Scientist: The binder covers a surface of Clostridia flavodoxin made of tryptophan-bearing loops, a run of serines and a hydrophobic helix near the N-terminus.

The target is: MKRLSVLLTGILLSLGLAGCGNAGTETATQSPAAEPTAAAAQTETAADTGGNTGTGSTLVVYYSATGNTEGVANYIAEATGGDLFELEPVEPYTDADLDWTDDNSRVTREHDDPELRDVELVADTVENWDSYDTVFIGYPIWWGIAAWPVNGFVEANDFTGKTVIPFCTSSSSDIGDSGQLLEEMAGTGTWLEGMRFRGSASESDVAEWIDGLDL

The starting three-helix minibinder is: SLRERILATAEAHLDRVEELRYEVEELGEVSPNEGAERLHEMARELRREFRELREENARRGGDPEIEALLDAAEEFVLGEMKEFHAELQDF

In silico complex, binder last:
Amino acid sequence: MKRLSVLLTGILLSLGLAGCGNAGTETATQSPAAEPTAAAAQTETAADTGGNTGTGSTLVVYYSATGNTEGVANYIAEATGGDLFELEPVEPYTDADLDWTDDNSRVTREHDDPELRDVELVADTVENWDSYDTVFIGYPIWWGIAAWPVNGFVEANDFTGKTVIPFCTSSSSDIGDSGQLLEEMAGTGTWLEGMRFRGSASESDVAEWIDGLDL
Amino acid sequence: SLRERILATAEAHLDRVEELRYEVEELGEVSPNEGAERLHEMARELRREFRELREENARRGGDPEIEALLDAAEEFVLGEMKEFHAELQDF
């Protein structure tokens, strides 16, 4: 009964039969109150010298499709004093590209054919790579693994002598084997287990995790 | 009628989405990652079945009211699948 009522109501709204779209002010409730503003100004090293200062020992690398991973990455950078580095596909994903329900969408084709997961990045390394001894790598979970735009960074760099810490965002999916799969891909580095956060994770949640790492 | 088949197909998929939600959220018998994979497979099946229904409408002369129903019903079911998937993963 409830299911039939939902189906009929939904179809009527989709057809627009009563002028309805009770989603009227769709307005993303993505105006989350009080987003901690942080932070971008808190990376304190190198920026003034135009590059090669070597004063930061922590790099926070991330790919973010919807901004959730970026939010956590900023909290990590603030807690560690680390430098941020966003991984950017040369061809950014559009909303249509991320439609996993469409067999012809970019993300679905990439899921179905692992050879397509070699996503070209605007930059796959950073200046002063050798100066970082701790590297965080952040990503959303896609079908139980790290979103594959991070793969180009992991494959392009030598992690020997570095501590590598994966982190991920997901609504309820666990980090699972995603960090271990990246470790196998890299072939180098000392990888920690990492942490999963929801997109709503607070700055204090992230700071507490960082404190527990004893870096 | 073709209209009835469209609605029955859509209802069957909604039932499967609700069953999966119960298995993931209430019983804990299906992990969120497996739930997302099952939603992906279910969306493929839905699109295949709706493609077949569109072909049938075309064979019957291409009734534009039936085409509108096909589009609305498919969009509604996919929307429910996407809403549940967003509770599982961050795309």
């Amino acid at each position: 009964m409830k299911r039939l009522s939902v189906l009929l109501t939904g179809i009527l709204l989709s057809l627009g039969l009563a002028g309805c779209g009770n989603a009227g002010t769709e307005t993303a409730t993505q105006s989350p109150a009080a987003e901690p503003t942080a932070a971008a100004a808190q990376t304190e090293t190198a920026a003034d010298t135009g590059g090669n200062t070597g004063t930061g020992s922590t790099l926070v690398v991330y790919y973010s499709a919807t901004g959730n991973t970026e939010g956590v990455a900023n909290y990590i950078a603030e807690a560690t004093g680390g430098d941020l580095f966003e991984l950017e596909p040369v061809e950014p994903y559009t909303d249509a590209d991320l439609d996993w329900t469409d067999d012809n969408s970019r993300v679905t084709r990439e899921h179905d054919d692992p050879e397509l997961r070699d996503v070209e990045l605007v930059a796959d390394t950073v200046e002063n790579w050798d100066s970082y001894d701790t590297v965080f790598i952040g990503y959303p979970i896609w079908w139980g693994i790290a979103a594959w735009p991070v793969n180009g960074f992991v494959e392009a760099n030598d992690f020997t002598g570095k501590t590598v810490i994966p982190f991920c965002t997901s609504s309820s999916s666990d980090i699972g084997d995603s960090g271990q799969l990246l470790e196998e891909m890299a072939g180098t580095g000392t990888w920690l287990e990492g942490m999963r956060f929801r997109g709503s994770a607070s700055e204090s949640d992230v700071a507490e995790w960082i404190d527990g790492l004893d870096l | 009628s073709l209209r009835e088949r469209i609605l029955a197909t859509a209802e069957a998929h909604l039932d499967r989405v609700e069953e999966l939600r119960y298995e993931v959220e209430e019983l804990g018998e299906v992990s969120p990652n497996e739930g997302a994979e099952r939603l992906h497979e279910m969306a493929r099946e839905l699109r295949r079945e709706f493609r077949e229904l569109r072909e049938e409408n075309a064979r019957r002369g291409g009734d534009p009211e039936i085409e509108a129903l096909l589009d609305a019903a498919e969009e509604f079911v996919l929307g429910e699948m996407k809403e549940f998937h967003a509770e599982l993963q961050d795309f």

Colleague: Nothing here is measured in a lab; structures and outcomes alike are computed.

Scientist: Binder E25, in helix 1, has no steady target contact. Does E25F improve binding over the start?

Colleague: Yes, predicted binding improves, making this the current lead. F25 only grazes target S172, so contacts hardly explain the gain.

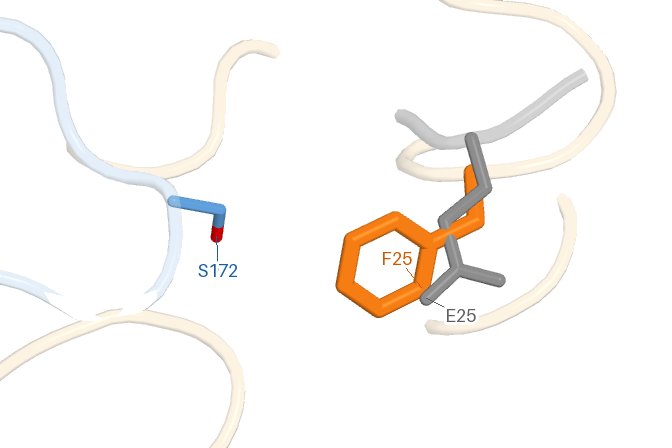
E25F beside target S172, with the old side chain gray, the new one orange and target residues blue. Dashes in these pictures mark polar contacts in a single prediction; the text follows the consensus of the predictions, so the two can differ.

Scientist: In helix 2, binder R44 forms salt bridges with target D103 and D112. In helix 3, F76 and L78 touch target G10 and T101, respectively. With R44V/F76W/L78Y, does binding go down?

Colleague: Yes, predicted binding drops sharply. W76 meets target L7 and Y78 stays on T101, but V44 loses both salt bridges. That may be the cost, though no swap is isolated.

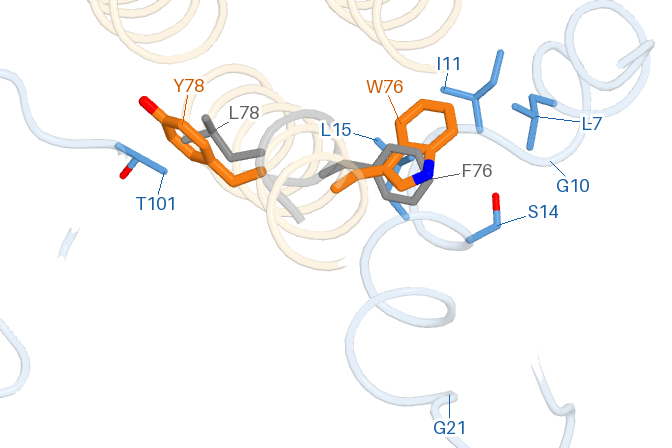
F76W and L78Y with target L7, G10 and T101.

Scientist: The binder's L7, in helix 1, brushes target I11. Can L7M out-bind the current lead?

Colleague: No, the prediction is a tie. Methionine lies against target L7, L8 and I11, but the extra contact apparently adds little.

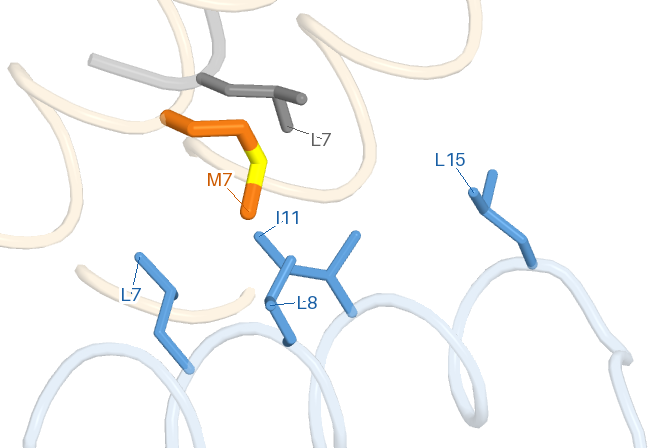
Binder L7M with target L7, L8 and I11.

Scientist: In helix 3, binder L69 has no steady contact, while L88's backbone hydrogen-bonds to target S172 and S173. In the tail, Q89 touches target I141 and bonds to W143's backbone. How does L69F/L88H/Q89I change affinity?

Colleague: It is predicted to lower it greatly. F69 reaches target I11, but H88 bonds only to S172, I89 merely skims the serines, and binder A86 and E87 lose their backbone bonds. Disrupting this network probably hurts.

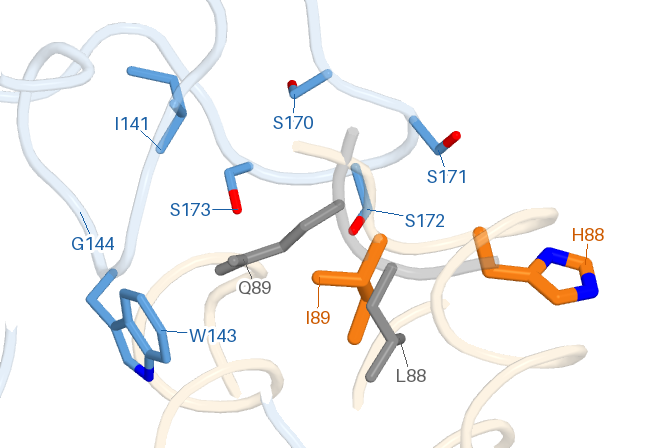
Q89I and L88H with target I141, W143, S172 and S173.

Scientist: Binder H40, in helix 2, hydrogen-bonds to target W100's backbone and touches T108 and W143. Does H40F improve binding?

Colleague: Yes, modelled binding improves, and this candidate becomes the current lead. F40 nestles among target W100, T108, H111 and W143. This aromatic patch seems to reward a larger nonpolar ring more than the hydrogen bond.

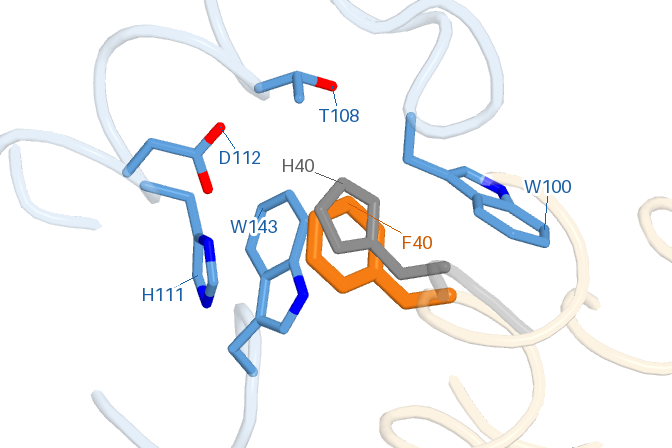
H40F among target W100, T108, H111 and W143.

Scientist: Binder N33, in helix 2, hydrogen-bonds to target S173. With N33D, does binding go down?

Colleague: No, it is predicted to hold steady. Similarly sized aspartate keeps that bond, which may be enough.

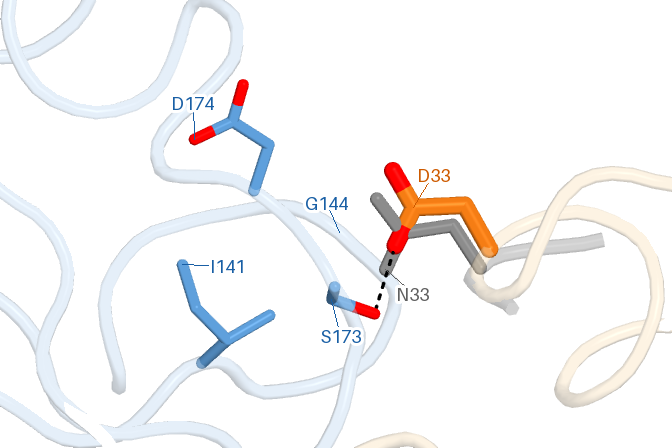
N33D near target G144, S173 and D174.

Scientist: Binder A10, in helix 1, rests on target L7, N33 still bonds to target S173, and binder E83, in helix 3, has no steady contact. Can A10G/N33D/E83R out-bind the current lead?

Colleague: No, they tie in the prediction, so the lead stays. G10 grazes target L4, D33 keeps its bond and R83 finds no partner. Alanine's small contact appears dispensable.

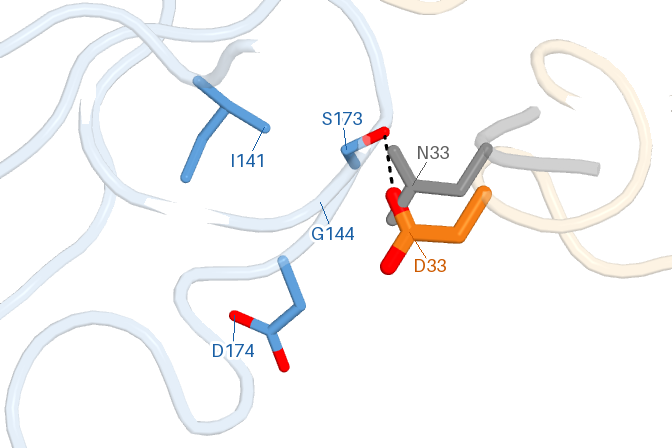
N33D with target I141, G144 and S173.

Scientist: Binder E83 lacks a partner, nearby H85 touches target W100, and the binder's last residue, F91, sits among target W100, V107, W142 and W143. How does E83R/H85F/F91M change affinity?

Colleague: It is expected to raise it, and all three swaps join the current lead. F85 spans target W100 and W143, M91 keeps the same four neighbors, and R83 remains unengaged. Binder R51 also gains a salt bridge to target D103. Better packing against the tryptophans is plausible, but no single swap can take credit.

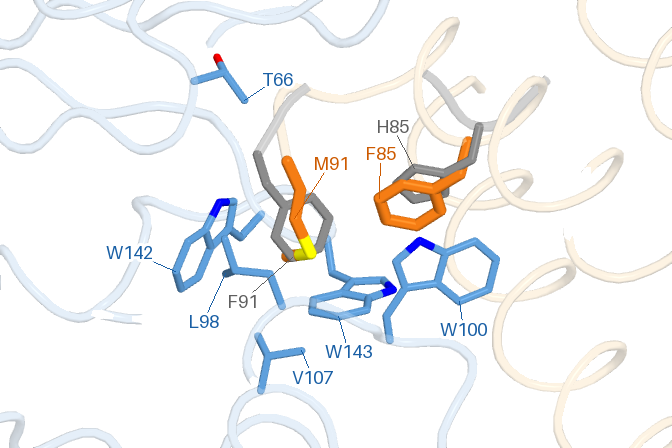
F91M and H85F with target W100, V107, W142 and W143.

Scientist: Binder P32, in helix 2, rests against target S172 and S173, while binder E87 and L88 grip that loop through their backbones. Does P32S/E87Y/L88N improve binding?

Colleague: No, predicted binding declines steeply. S32 hydrogen-bonds to target S172, but Y87 and N88 lose their backbone bonds. The new side chains may shift the main chain out of position.

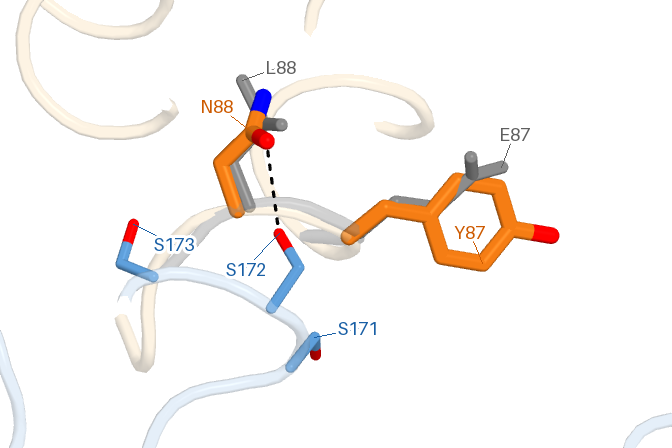
L88N and E87Y beside target S171, S172 and S173.

Scientist: Binder F25 just brushes target S172. With F25D, does binding go down?

Colleague: Yes, computed binding drops. D25 has no steady contact, and binder L88 and Q89 each lose a backbone bond to the target's serines. Both glutamate and aspartate trail phenylalanine, so perhaps the ring supports this region better than an acid does.

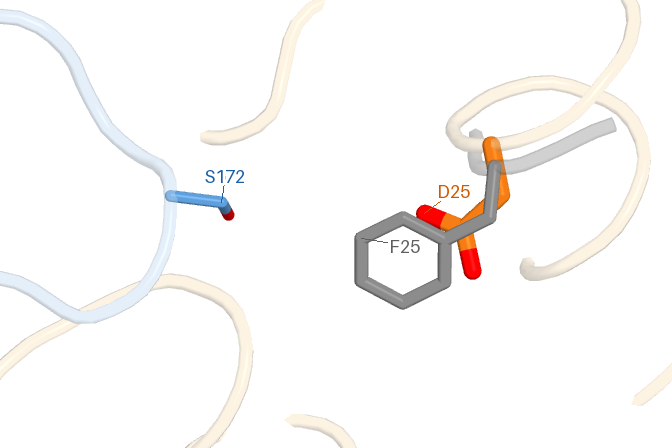
F25D near target S172.

Scientist: Binder Q89 hydrogen-bonds to target W143, G144, S171 and S173. Can Q89E out-bind the current lead?

Colleague: No, a tie is predicted. Glutamate keeps those bonds and adds some packing, including against target I141. Its near-identical shape probably matters more than its charge.

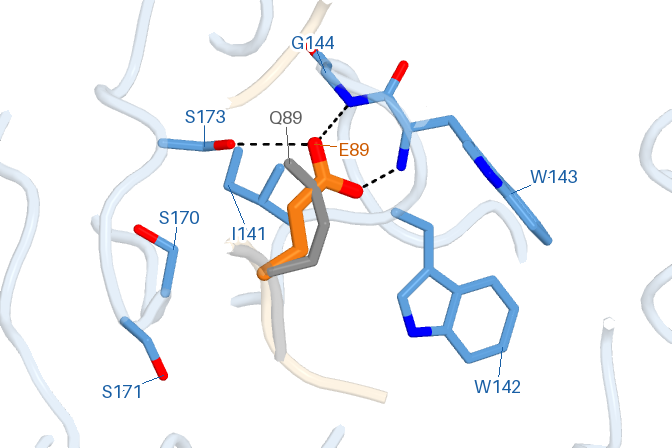
Q89E with target W143, G144, S171 and S173.

Scientist: Binder M91 lies among target W100, V107, W142 and W143. How does M91P change affinity?

Colleague: It lowers predicted affinity. P91 trades that packing for a backbone bond to target T66, and binder Q89 loses several hydrogen bonds. Proline is probably too short and rigid for this pocket.

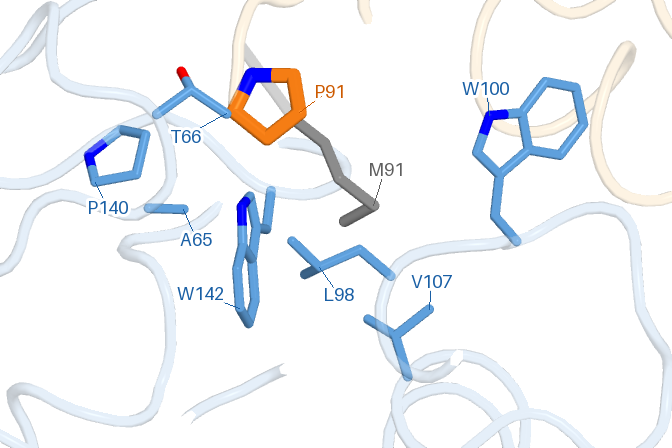
M91P with target T66, W100, V107 and W142.

Scientist: In helix 3, binder E75 grazes target N22 and A23, M81 grazes target W100, and F85 contacts target W100 and W143. Does E75M/M81D/F85L improve binding?

Colleague: No, modelled binding is far weaker. M75 meets target S14, while D81 and L85 touch W100, with L85 missing W143. Losing the ring or placing a charge against tryptophan could each contribute.

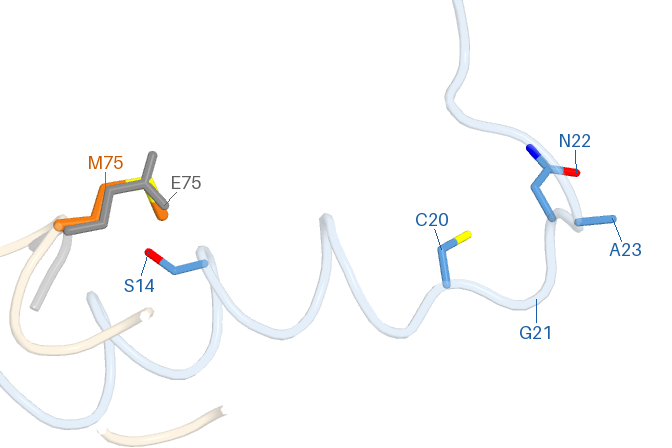
E75M near target S14, N22 and A23.

Scientist: Binder D15, in helix 1, forms a salt bridge with target R3. With D15N, does binding go down?

Colleague: No, predicted binding holds. Neutral N15 loses the contact, suggesting this bridge contributes little.

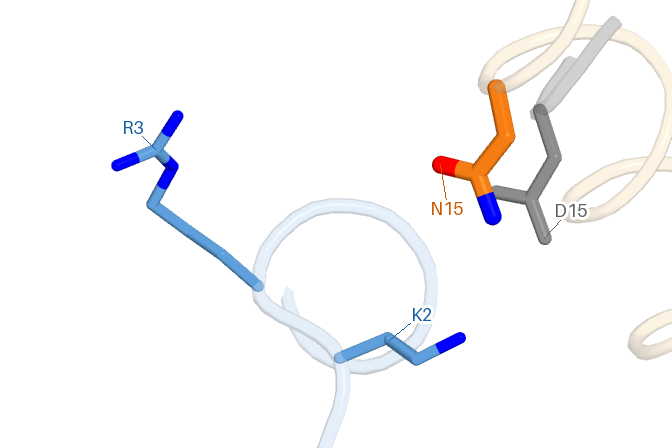
D15N near target K2 and R3.

Scientist: Binder A86, in helix 3, bonds through its backbone to target S171. Can A86M out-bind the current lead?

Colleague: No, it is expected to tie. The bond persists, and the longer side chain seems to find nothing to grip.

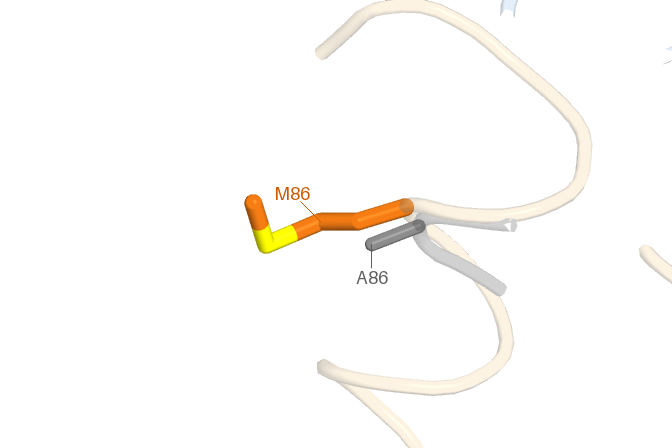
A86M, with no target residue close enough to draw.

Scientist: Binder E37, in helix 2, hydrogen-bonds to target H111 and touches W143. How does E37Y change affinity?

Colleague: Computed affinity falls. Y37 still touches target W143 but loses the H111 bond, and binder F85 loses contact with W143. The bulky ring may crowd this patch.

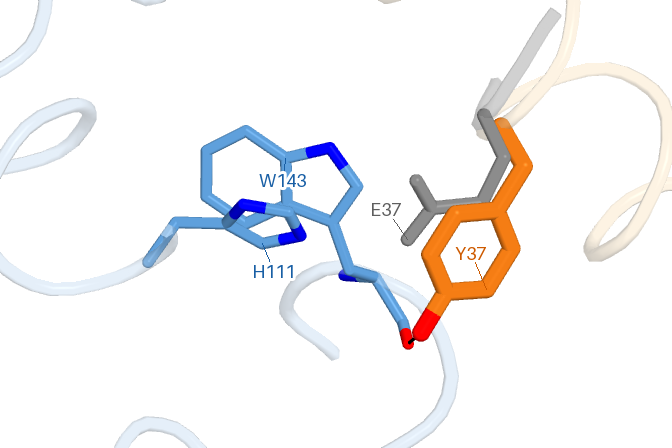
E37Y with target H111 and W143.

Scientist: Binder L88 pairs its backbone with those of target S172 and S173. Does L88Y improve binding?

Colleague: No, predicted binding declines sharply. Y88 holds target S173 but loses S172, and binder Q89 loses its backbone pairing with target S171. Histidine and asparagine here also accompany large losses, so leucine probably helps seat this stretch.

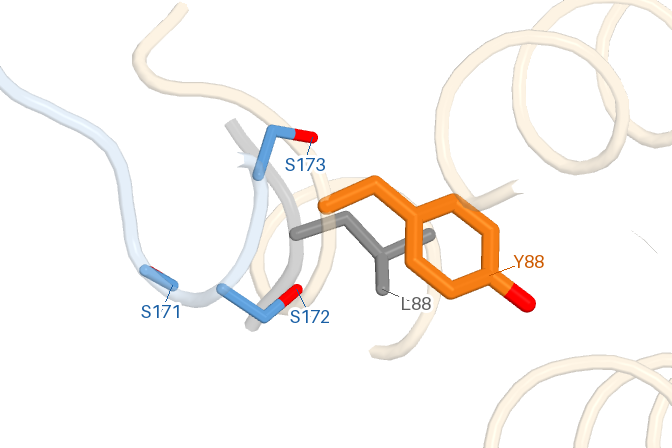
L88Y beside target S171, S172 and S173.

Scientist: Binder E11, in helix 1, touches target L4 and L7. R47, in helix 2, bonds to target T101 and touches D102, and A72, in helix 3, skims target S14 and L15. With E11W/R47Y/A72R, does binding go down?

Colleague: Yes, it is predicted to drop greatly. This candidate cannot be placed reliably on the target, so contacts cannot say why.

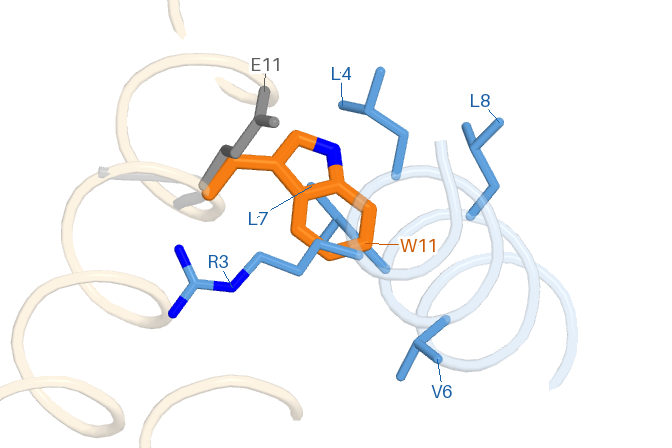
E11W, laid onto the earlier design's pose, with target R3, L4 and L7.

Scientist: Which design comes out best overall?

Colleague: The one carrying E25F/H40F/E83R/H85F/F91M, which has a confidently modelled interface and is predicted to bind far better than the start.

Its sequence is: SLRERILATAEAHLDRVEELRYEVFELGEVSPNEGAERLFEMARELRREFRELREENARRGGDPEIEALLDAAEEFVLGEMKRFFAELQDM

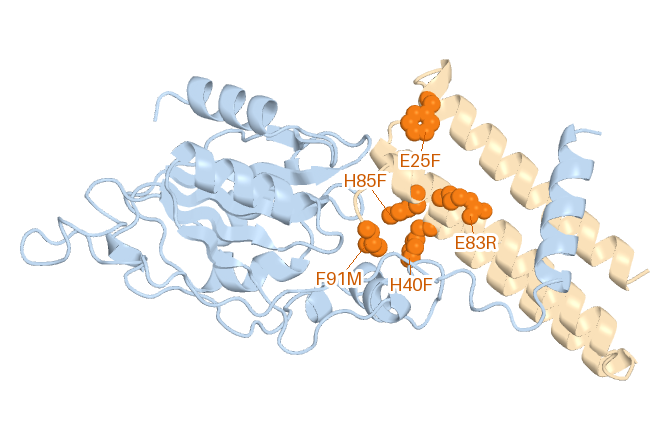
The final complex, with the target pale blue, the binder pale orange and side chains that differ from the start as orange spheres.

Scientist: What does this target want from a binder?

Colleague: The predictions favor nonpolar packing around target W100, W142 and W143, supplied by phenylalanine at binder positions 40 and 85 and methionine at 91, though only the gain at 40 is isolated. They also favor a binder backbone at 86 to 89 hydrogen-bonded to target S171 through S173, with leucine at 88 and glutamine or glutamate at 89. Binder position 25 does better with phenylalanine than with an acid.

Around that core, they favor keeping binder E37 for target H111 and probably binder R44 for target D103 and D112. Binder D90 bonds to target T66, N68 and T169, but is never varied. Single swaps facing the target's N-terminal helix make little difference. The predictions argue against tyrosine at binder 37 or 88, proline at 91, and changes that loosen the binder's hold on the serine loop.